Reading a minibinder interface on an Rrf2 family regulator

The target, an Rrf2 family transcriptional regulator from a Calditrichota bacterium: MTQFLNSRAVYALRAMIFIAWKCEERDFIPVREIAKALDLSFSFLAKIIGQLVEQGLLVSHRGPAGGVGLARPADQINLAEILWAVEGEDYLEGCLLQLPGCEEATPCPIHDQWSKIREQIKQVFVNTSLKELATKVQKEGLRLADLPFEKY

The starting design, a three-helix minibinder of 91 residues: MSLPEEQDELIADFREIRDIFPELRREFRNNDNLEFILQAYIDYAQEEIDDLRELRRSGRADRDEIDYYIEALENVRDDKRRMLRKLEREN

Here is the predicted structure of the unmutated complex.
């Protein structure tokens, strides 16, 4: 199946939701814990975390209880901000057929249809807070990883 | 016991940071985030070394294979320690 978002965007969202969920109880989450929970290489995660810290969505702390935490309350961060932090603000703005100048003088044949759908998709990300998703993970047990549930 | 494939992948992952480090330096405005990332690598490697040492003490695993992976992890940890010290001297 073709992924709608690229891998970096996907893991940035999953990492941020995981951090928001765990930060209900702790100030900082070790990077190793995030990498293991998401089954993700440490180098790939470190690049994502670095971008999120640089863009002001995460803060980092060295030391025995160190790790990363949210730079702002989870109810003040929407999913679009996360995508834009790692992929840039033109993410989800492209022509479906990847033709230059599509939204200007030379639209592709599907431009009118695609631009409407693309805008609706963007509104989902803009209108969904990080807090909302972290709460669903905590209270409803919805998952962030494809791990076997309830293994003992 | 961790599979040898998992340890090989982890060690390769730790070595990759050296290849991407120049790009990270260009992206980050200050060294504090870079220092955090290097320290996180050091801590992860140390935790894996500690886990392997515990497994070695159990006596249920191939000691030569464990010693090989401990040495490989110590080498990548020490490389990241050298990178961190160099970065700290720039401040």
């Amino acid at each position: 199946m073709t992924q709608f978002l690229n891998s970096r965007a996907v893991y940035a969202l999953r990492a941020m939701i995981f951090i928001a969920w765990k930060c209900e109880e702790r100030d900082f989450i070790p990077v190793r814990e995030i990498a293991k929970a998401l089954d993700l290489s440490f180098s790939f995660l470190a690049k994502i975390i670095g971008q999120l810290v640089e863009q002001g969505l995460l803060v980092s702390h060295r030391g025995p209880a160190g790790g990363v935490g949210l730079a702002r309350p989870a109810d003040q961060i929407n999913l679009a901000e996360i995508l834009w932090a790692v992929e840039g603000e033109d993410y989800l703005e492209g022509c479906l057929l990847q033709l230059p100048g599509c939204e200007e003088a030379t639209p592709c044949p599907i431009h009118d249809q695609w631009s409407k759908i693309r805008e609706q998709i963007k509104q989902v990300f803009v209108n969904t807070s990080l807090k909302e998703l972290a709460t669903k993970v905590q209270k409803e047990g919805l998952r962030l990883a494809d791990l076997p549930f309830e293994k003992y | 016991m961790s599979l040898p494939e998992e340890q090989d992948e982890l060690i390769a992952d730790f070595r990759e940071i050296r290849d991407i480090f120049p790009e990270l330096r260009r992206e980050f405005r200050n060294n504090d985030n870079l220092e955090f990332i290097l320290q996180a690598y050091i801590d992860y490697a140390q935790e894996e070394i500690d886990d392997l040492r515990e497994l070695r003490r159990s006596g249920r695993a191939d000691r030569d294979e464990i010693d090989y992976y401990i040495e490989a992890l110590e080498n990548v940890r020490d490389d990241k320690r050298r990178m961190l010290r160099k970065l700290e001297r720039e401040n």

The site spans a target helix bearing V31, R32, A35 and K36, a helical stretch from F42 to E54 just after S41, and strands and a loop from S60 to V68. All structures here are modelled, and every effect on binding comes from a computed interface score rather than an experiment.

Each candidate is compared with the parent sequence, the leading design at that point. Residues belong to the binder unless marked as the target's.

Q: E35, in helix 2, forms a salt bridge with target R62. What does E35D do?

A: Predicted affinity is far lower, and no reliable complex emerges. Aspartate keeps the charge but is one carbon shorter, so reach probably matters.

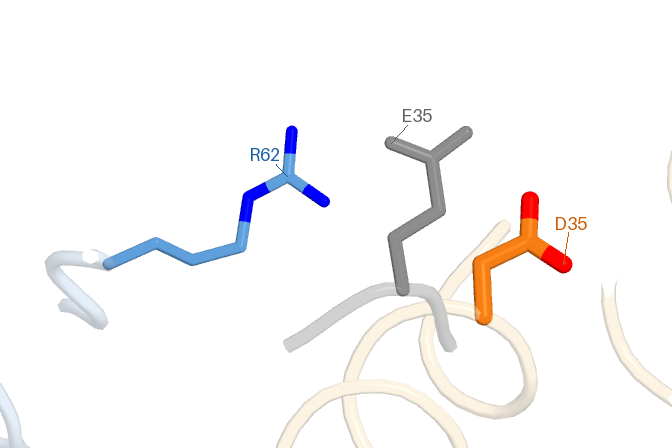
E35D beside target R62, with the old side chain gray, the new one orange and target residues blue. Only one of the repeated predictions is pictured each time, with dashes for its possible hydrogen bonds; the text follows the consensus of the predictions, so the two can differ.

Q: Loop residue R29 holds target E54 through a salt bridge and a backbone hydrogen bond. How does R29E fare?

A: It brings a large predicted loss and an uncertain pose. An attractive pair likely becomes a repulsive one.

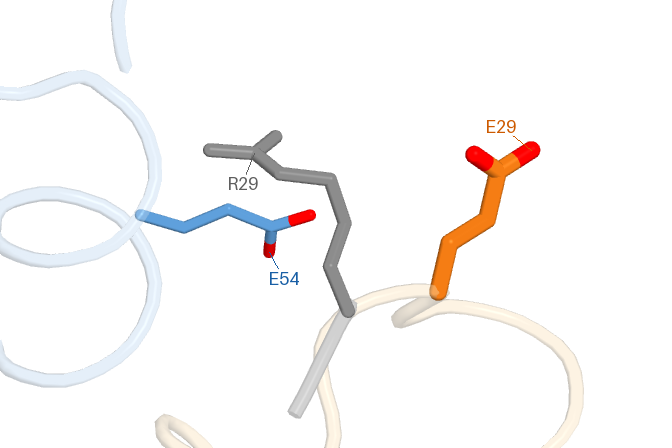
R29E beside target E54.

Q: Loop residue F28 rests against target G50 and E54, while F36 in helix 2 nestles among target V31, S60 to R62, G67 and V68. What follows from F28S with F36N?

A: The candidate is far inferior by the score and cannot be placed confidently. Small polar groups presumably cannot fill in for the rings, though either replacement could be responsible.

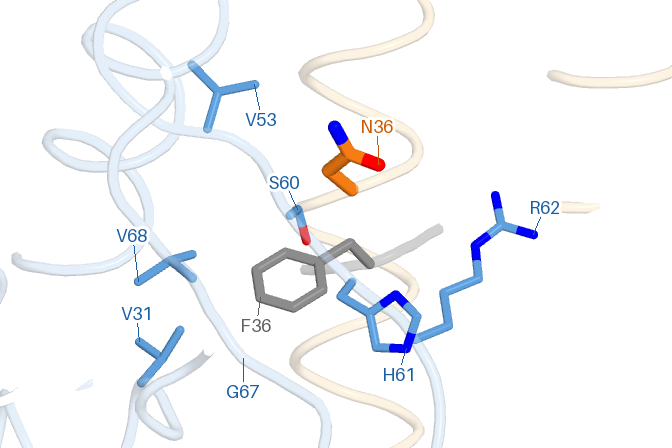
F36N among target V31, V53, S60 to R62, G67 and V68.

Q: I17, in helix 1, grazes target S43, and Q39, in helix 2, grazes target R62. What about I17F with Q39E?

A: Predicted affinity is higher, and this becomes the parent sequence. F17 still only grazes, but E39 forms a salt bridge with target R62 and a hydrogen bond to the target G63 backbone. That plausibly explains the gain, although other contacts shift and neither replacement is tested alone.

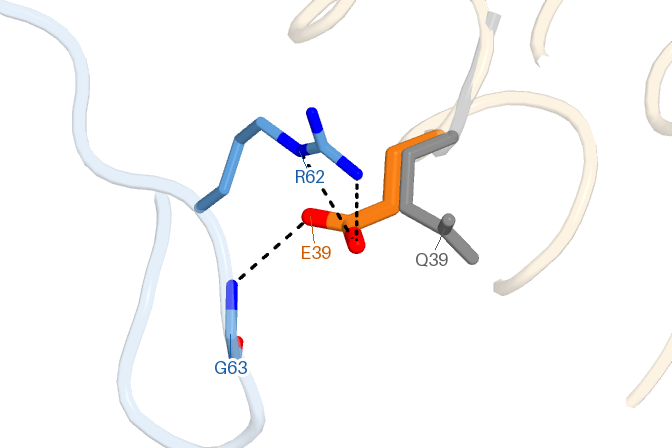
Q39E with target R62 and G63.

Q: In helix 1, E16 has no lasting target contact and L24 brushes target K47. What do E16A and L24M bring?

A: A predicted gain, so both are carried forward. A16 stays clear of the target, and M24 lightly meets target A46 and K47. Such small differences leave the gain unexplained.

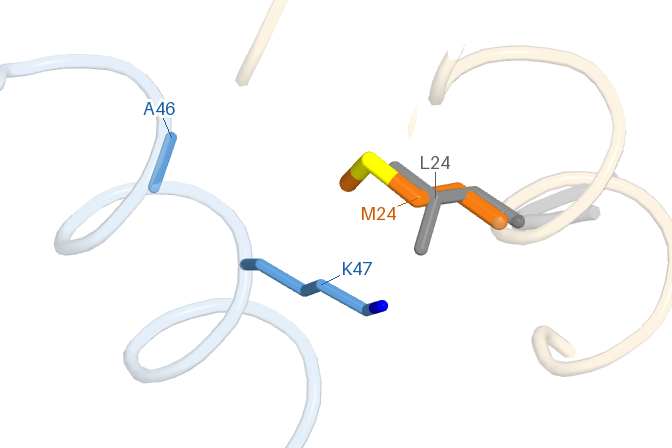
L24M near target A46 and K47.

Q: F36 occupies its pocket, and Y41 in helix 2 lies against target F42 and S43, hydrogen bonding to the serine. How do F36A and Y41Q perform?

A: The pair is computed to be strongly unfavorable, with no dependable pose. Lost aromatic packing at either position may be the cause.

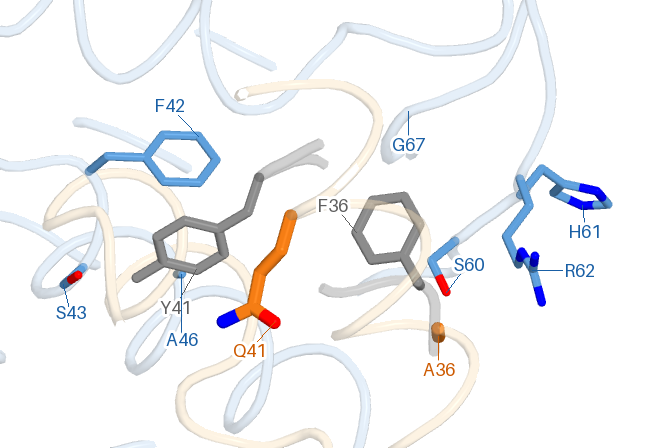
F36A and Y41Q overlaid on the earlier pose, near target F42, S43 and S60 to R62.

Q: E5, in helix 1, is away from the interface, while Y44, in helix 2, covers target R32, K36 and F42. What happens with E5D and Y44Q?

A: Predicted affinity drops sharply. Q44 retains only target F42, and E48 loses its salt bridge to target K36. Since D5 also stays clear, the missing ring is the likelier cause.

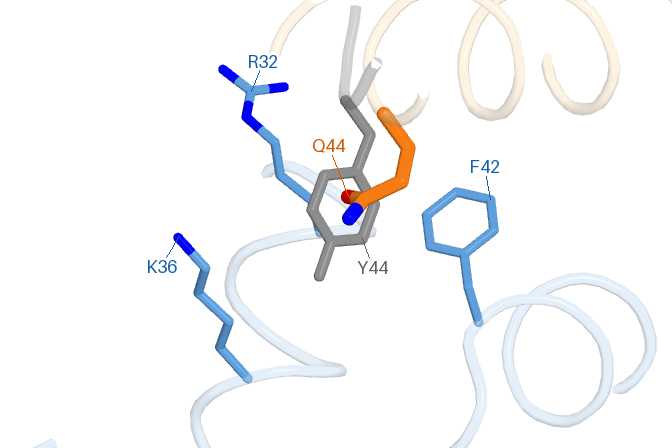
Y44Q with target R32, K36 and F42.

Q: M1, at the chain's start, has no stable contact, and I20 in helix 1 skims target S43. What comes of M1Q with I20L?

A: The score is essentially unchanged, and the parent sequence stays. L20 sits more firmly against target S43, to no evident benefit.

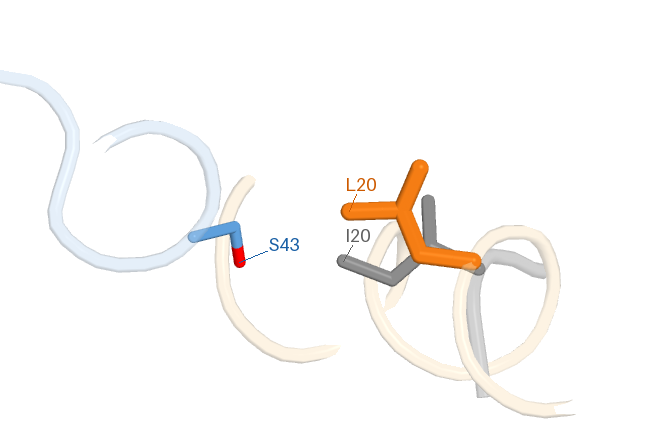
I20L beside target S43.

Q: F14, in helix 1, leans on target F42, as does Y41, which also engages target S43. What about F14H with Y41M?

A: This candidate is inferior by the score. H14 loses contact, M41 keeps only target F42, and Y44 and E48 let go of target K36. Thinner aromatic cover around target F42 may be responsible.

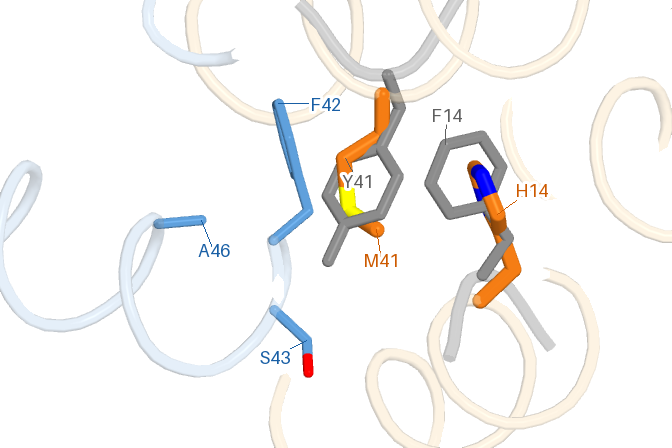
Y41M and F14H near target F42, S43 and A46.

Q: I37, in helix 2, lightly meets target A46 and G50, and Y44 spans target R32, K36 and F42. How do I37D and Y44L fare?

A: The predicted loss is large, and the pose is unresolved. Burying an acid may be costly, and leucine may be too small to replace the ring.

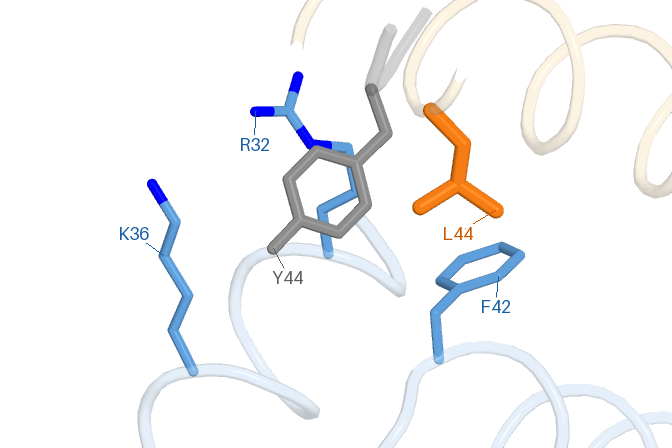
Y44L with target R32, K36 and F42.

Q: R29 now lies against target E54, with hydrogen bonds and a salt bridge. What does R29Y do?

A: It is computed to be highly unfavorable, leaving no trustworthy complex. Tyrosine adds no negative charge, which suggests that losing arginine is itself costly.

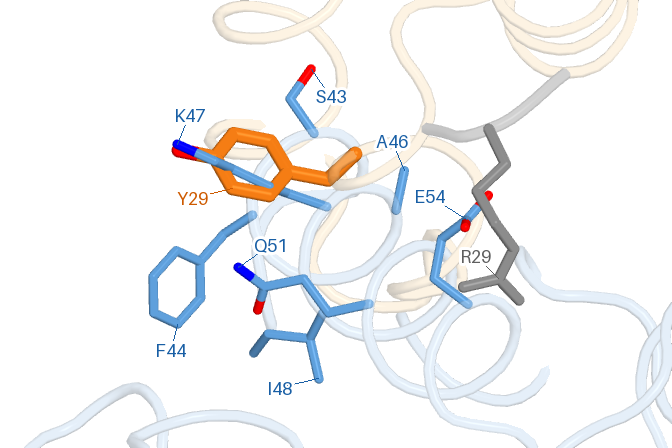
R29Y overlaid on the earlier pose, near target K47, Q51 and E54.

Q: R29 pairs with target E54, and F36 fills the pocket by target V31 and V68. What follows from R29Q with F36I?

A: Predicted affinity is much lower, with no settled pose. Glutamine lacks the charge and isoleucine the flat ring, and their effects cannot be separated.

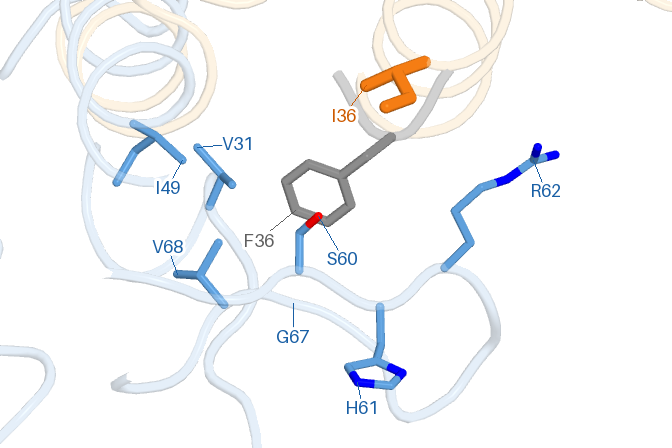
F36I overlaid on the earlier pose, among target V31, I49, S60 to R62, G67 and V68.

Q: E47, in helix 2, rests on target R32 and forms salt bridges with it and target K36. What about E47D?

A: The two score about equally, so E47 stays. D47 keeps only the bridge to target R32, suggesting that the other contacts add little.

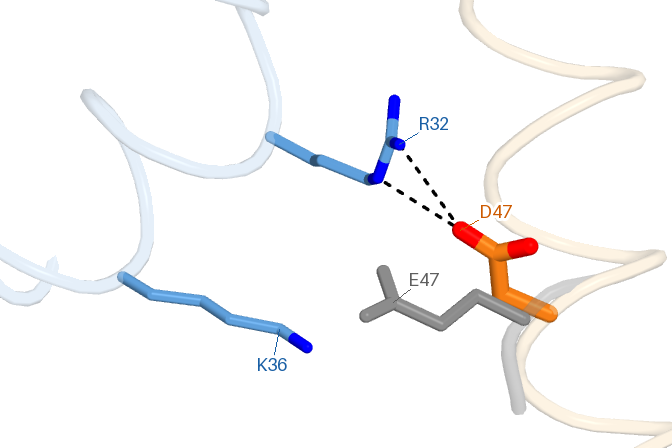
E47D with target R32 and K36.

Q: E23, in helix 1, forms a salt bridge with target K47, and L84, in helix 3, brushes target R62. What do E23L and L84V bring?

A: A large predicted loss. Neither new residue holds a contact, and E35, E39 and E48 each lose an interaction. The missing bridge and weaker support around target R62 may both contribute.

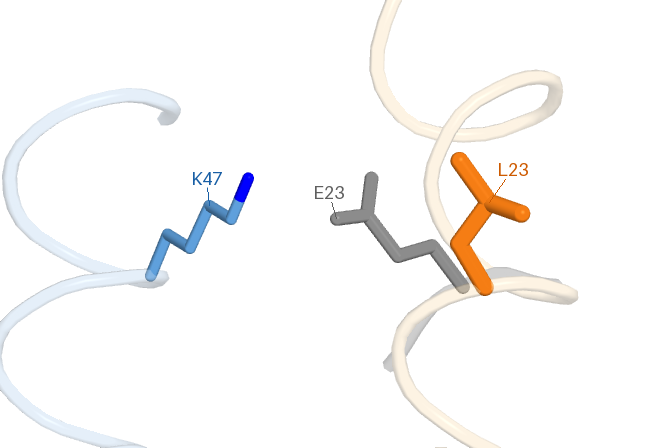
E23L near target K47.

Q: M24 skims target A46 and K47, while R29 holds target E54. How do M24R and R29N perform?

A: The candidate is far inferior by the score, and its placement is uncertain. Losing R29 could suffice, though R24 might also repel target K47.

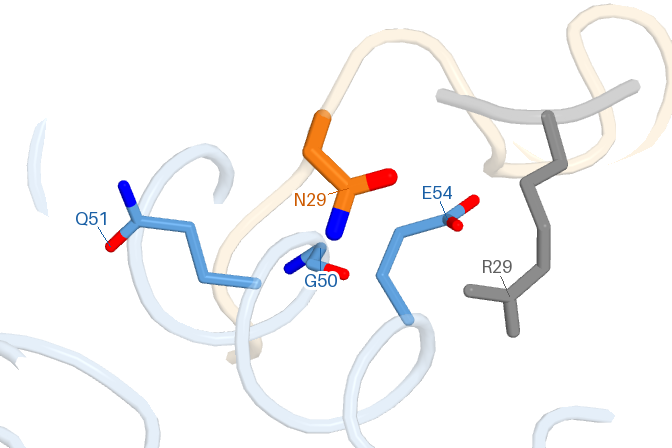
R29N overlaid on the earlier pose, near target G50, Q51 and E54.

Q: E47 pairs with target R32 and K36. What happens with E47H?

A: It is computed to be favorable and joins the parent sequence. H47 lies against target R32 and hydrogen bonds to it. New salt bridges link D43 to target R32 and E27 to target K47, while D13 and Y41 each lose a hydrogen bond to target S43. Position 47 apparently needs no negative charge, perhaps because D43 can supply it.

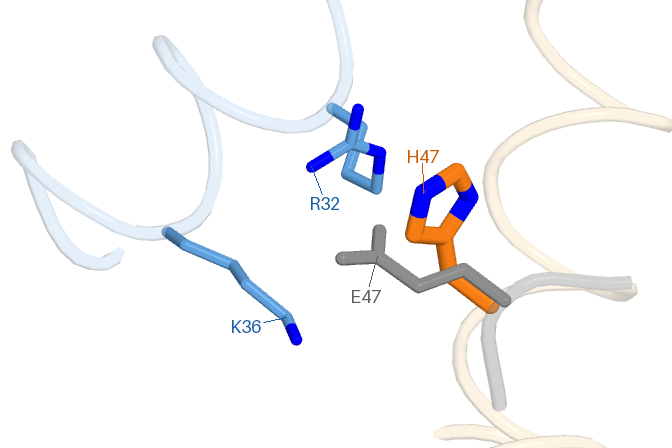
E47H with target R32 and K36.

Q: E27, in helix 1, forms a salt bridge with target K47, and E48, in helix 2, with target K36. What about E27R with E48D?

A: Predicted affinity falls steeply. R27 meets target Q51 but puts positive charge near target K47, and D48 only grazes target K36. Repulsion and shortened reach are both plausible causes.

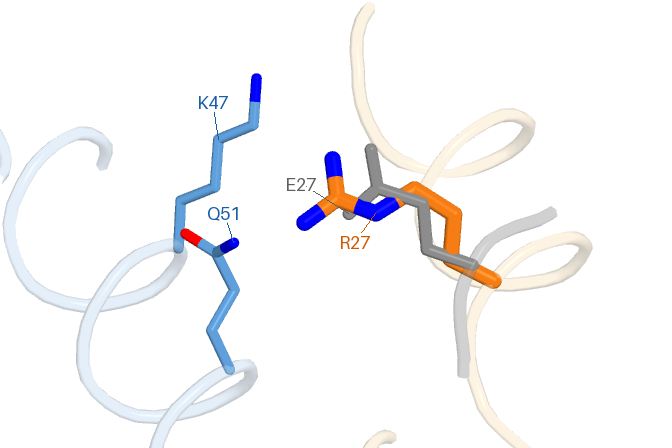
E27R with target K47 and Q51.

Q: D43, in helix 2, pairs with target R32, and E88, in helix 3, with target R62. What comes of D43E with E88R?

A: The pair is much inferior by the score. The binder shifts, both positions lose contact, and the E27 bridge breaks. R88 may be repelled by target R62, but D43E could also contribute.

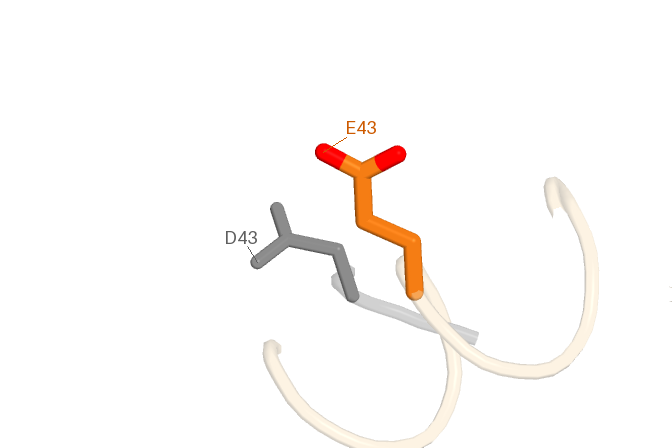
D43E, with the old binder overlaid on the new pose and no target residue close enough to draw.

The best design carries E16A, I17F, L24M, Q39E and E47H, with a confidently modelled interface and far higher predicted affinity than the start: MSLPEEQDELIADFRAFRDIFPEMRREFRNNDNLEFILEAYIDYAQHEIDDLRELRRSGRADRDEIDYYIEALENVRDDKRRMLRKLEREN

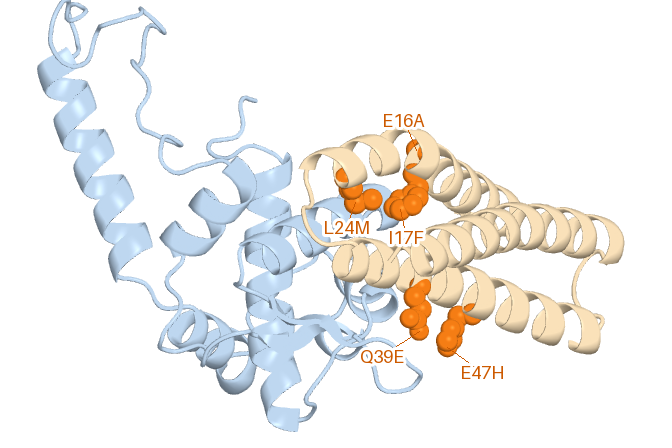
The final complex, with the target pale blue, the binder pale orange and changed side chains as orange spheres.

For this target, the predictions favor an aromatic core: F36 in the pocket by target V31 and V68, F28 over target G50, and F14, Y41 and Y44 around target F42. The evidence for these rings comes from paired replacements, so their individual worth is uncertain. D13 hydrogen bonds to target S41 through S43, but is never varied.

Around that core, they favor complementary charges: E35, E39 and E88 for target R62, E23 and E27 for target K47, D43 for target R32, and E48 and D51 for target K36. Histidine is preferred at position 47. Arginine is preferred at 29, near target E54, although the final model retains only its backbone hydrogen bond. The predictions argue against replacing R29, shortening E35, trading the rings for smaller side chains, or placing positive charge beside target K47 or R62.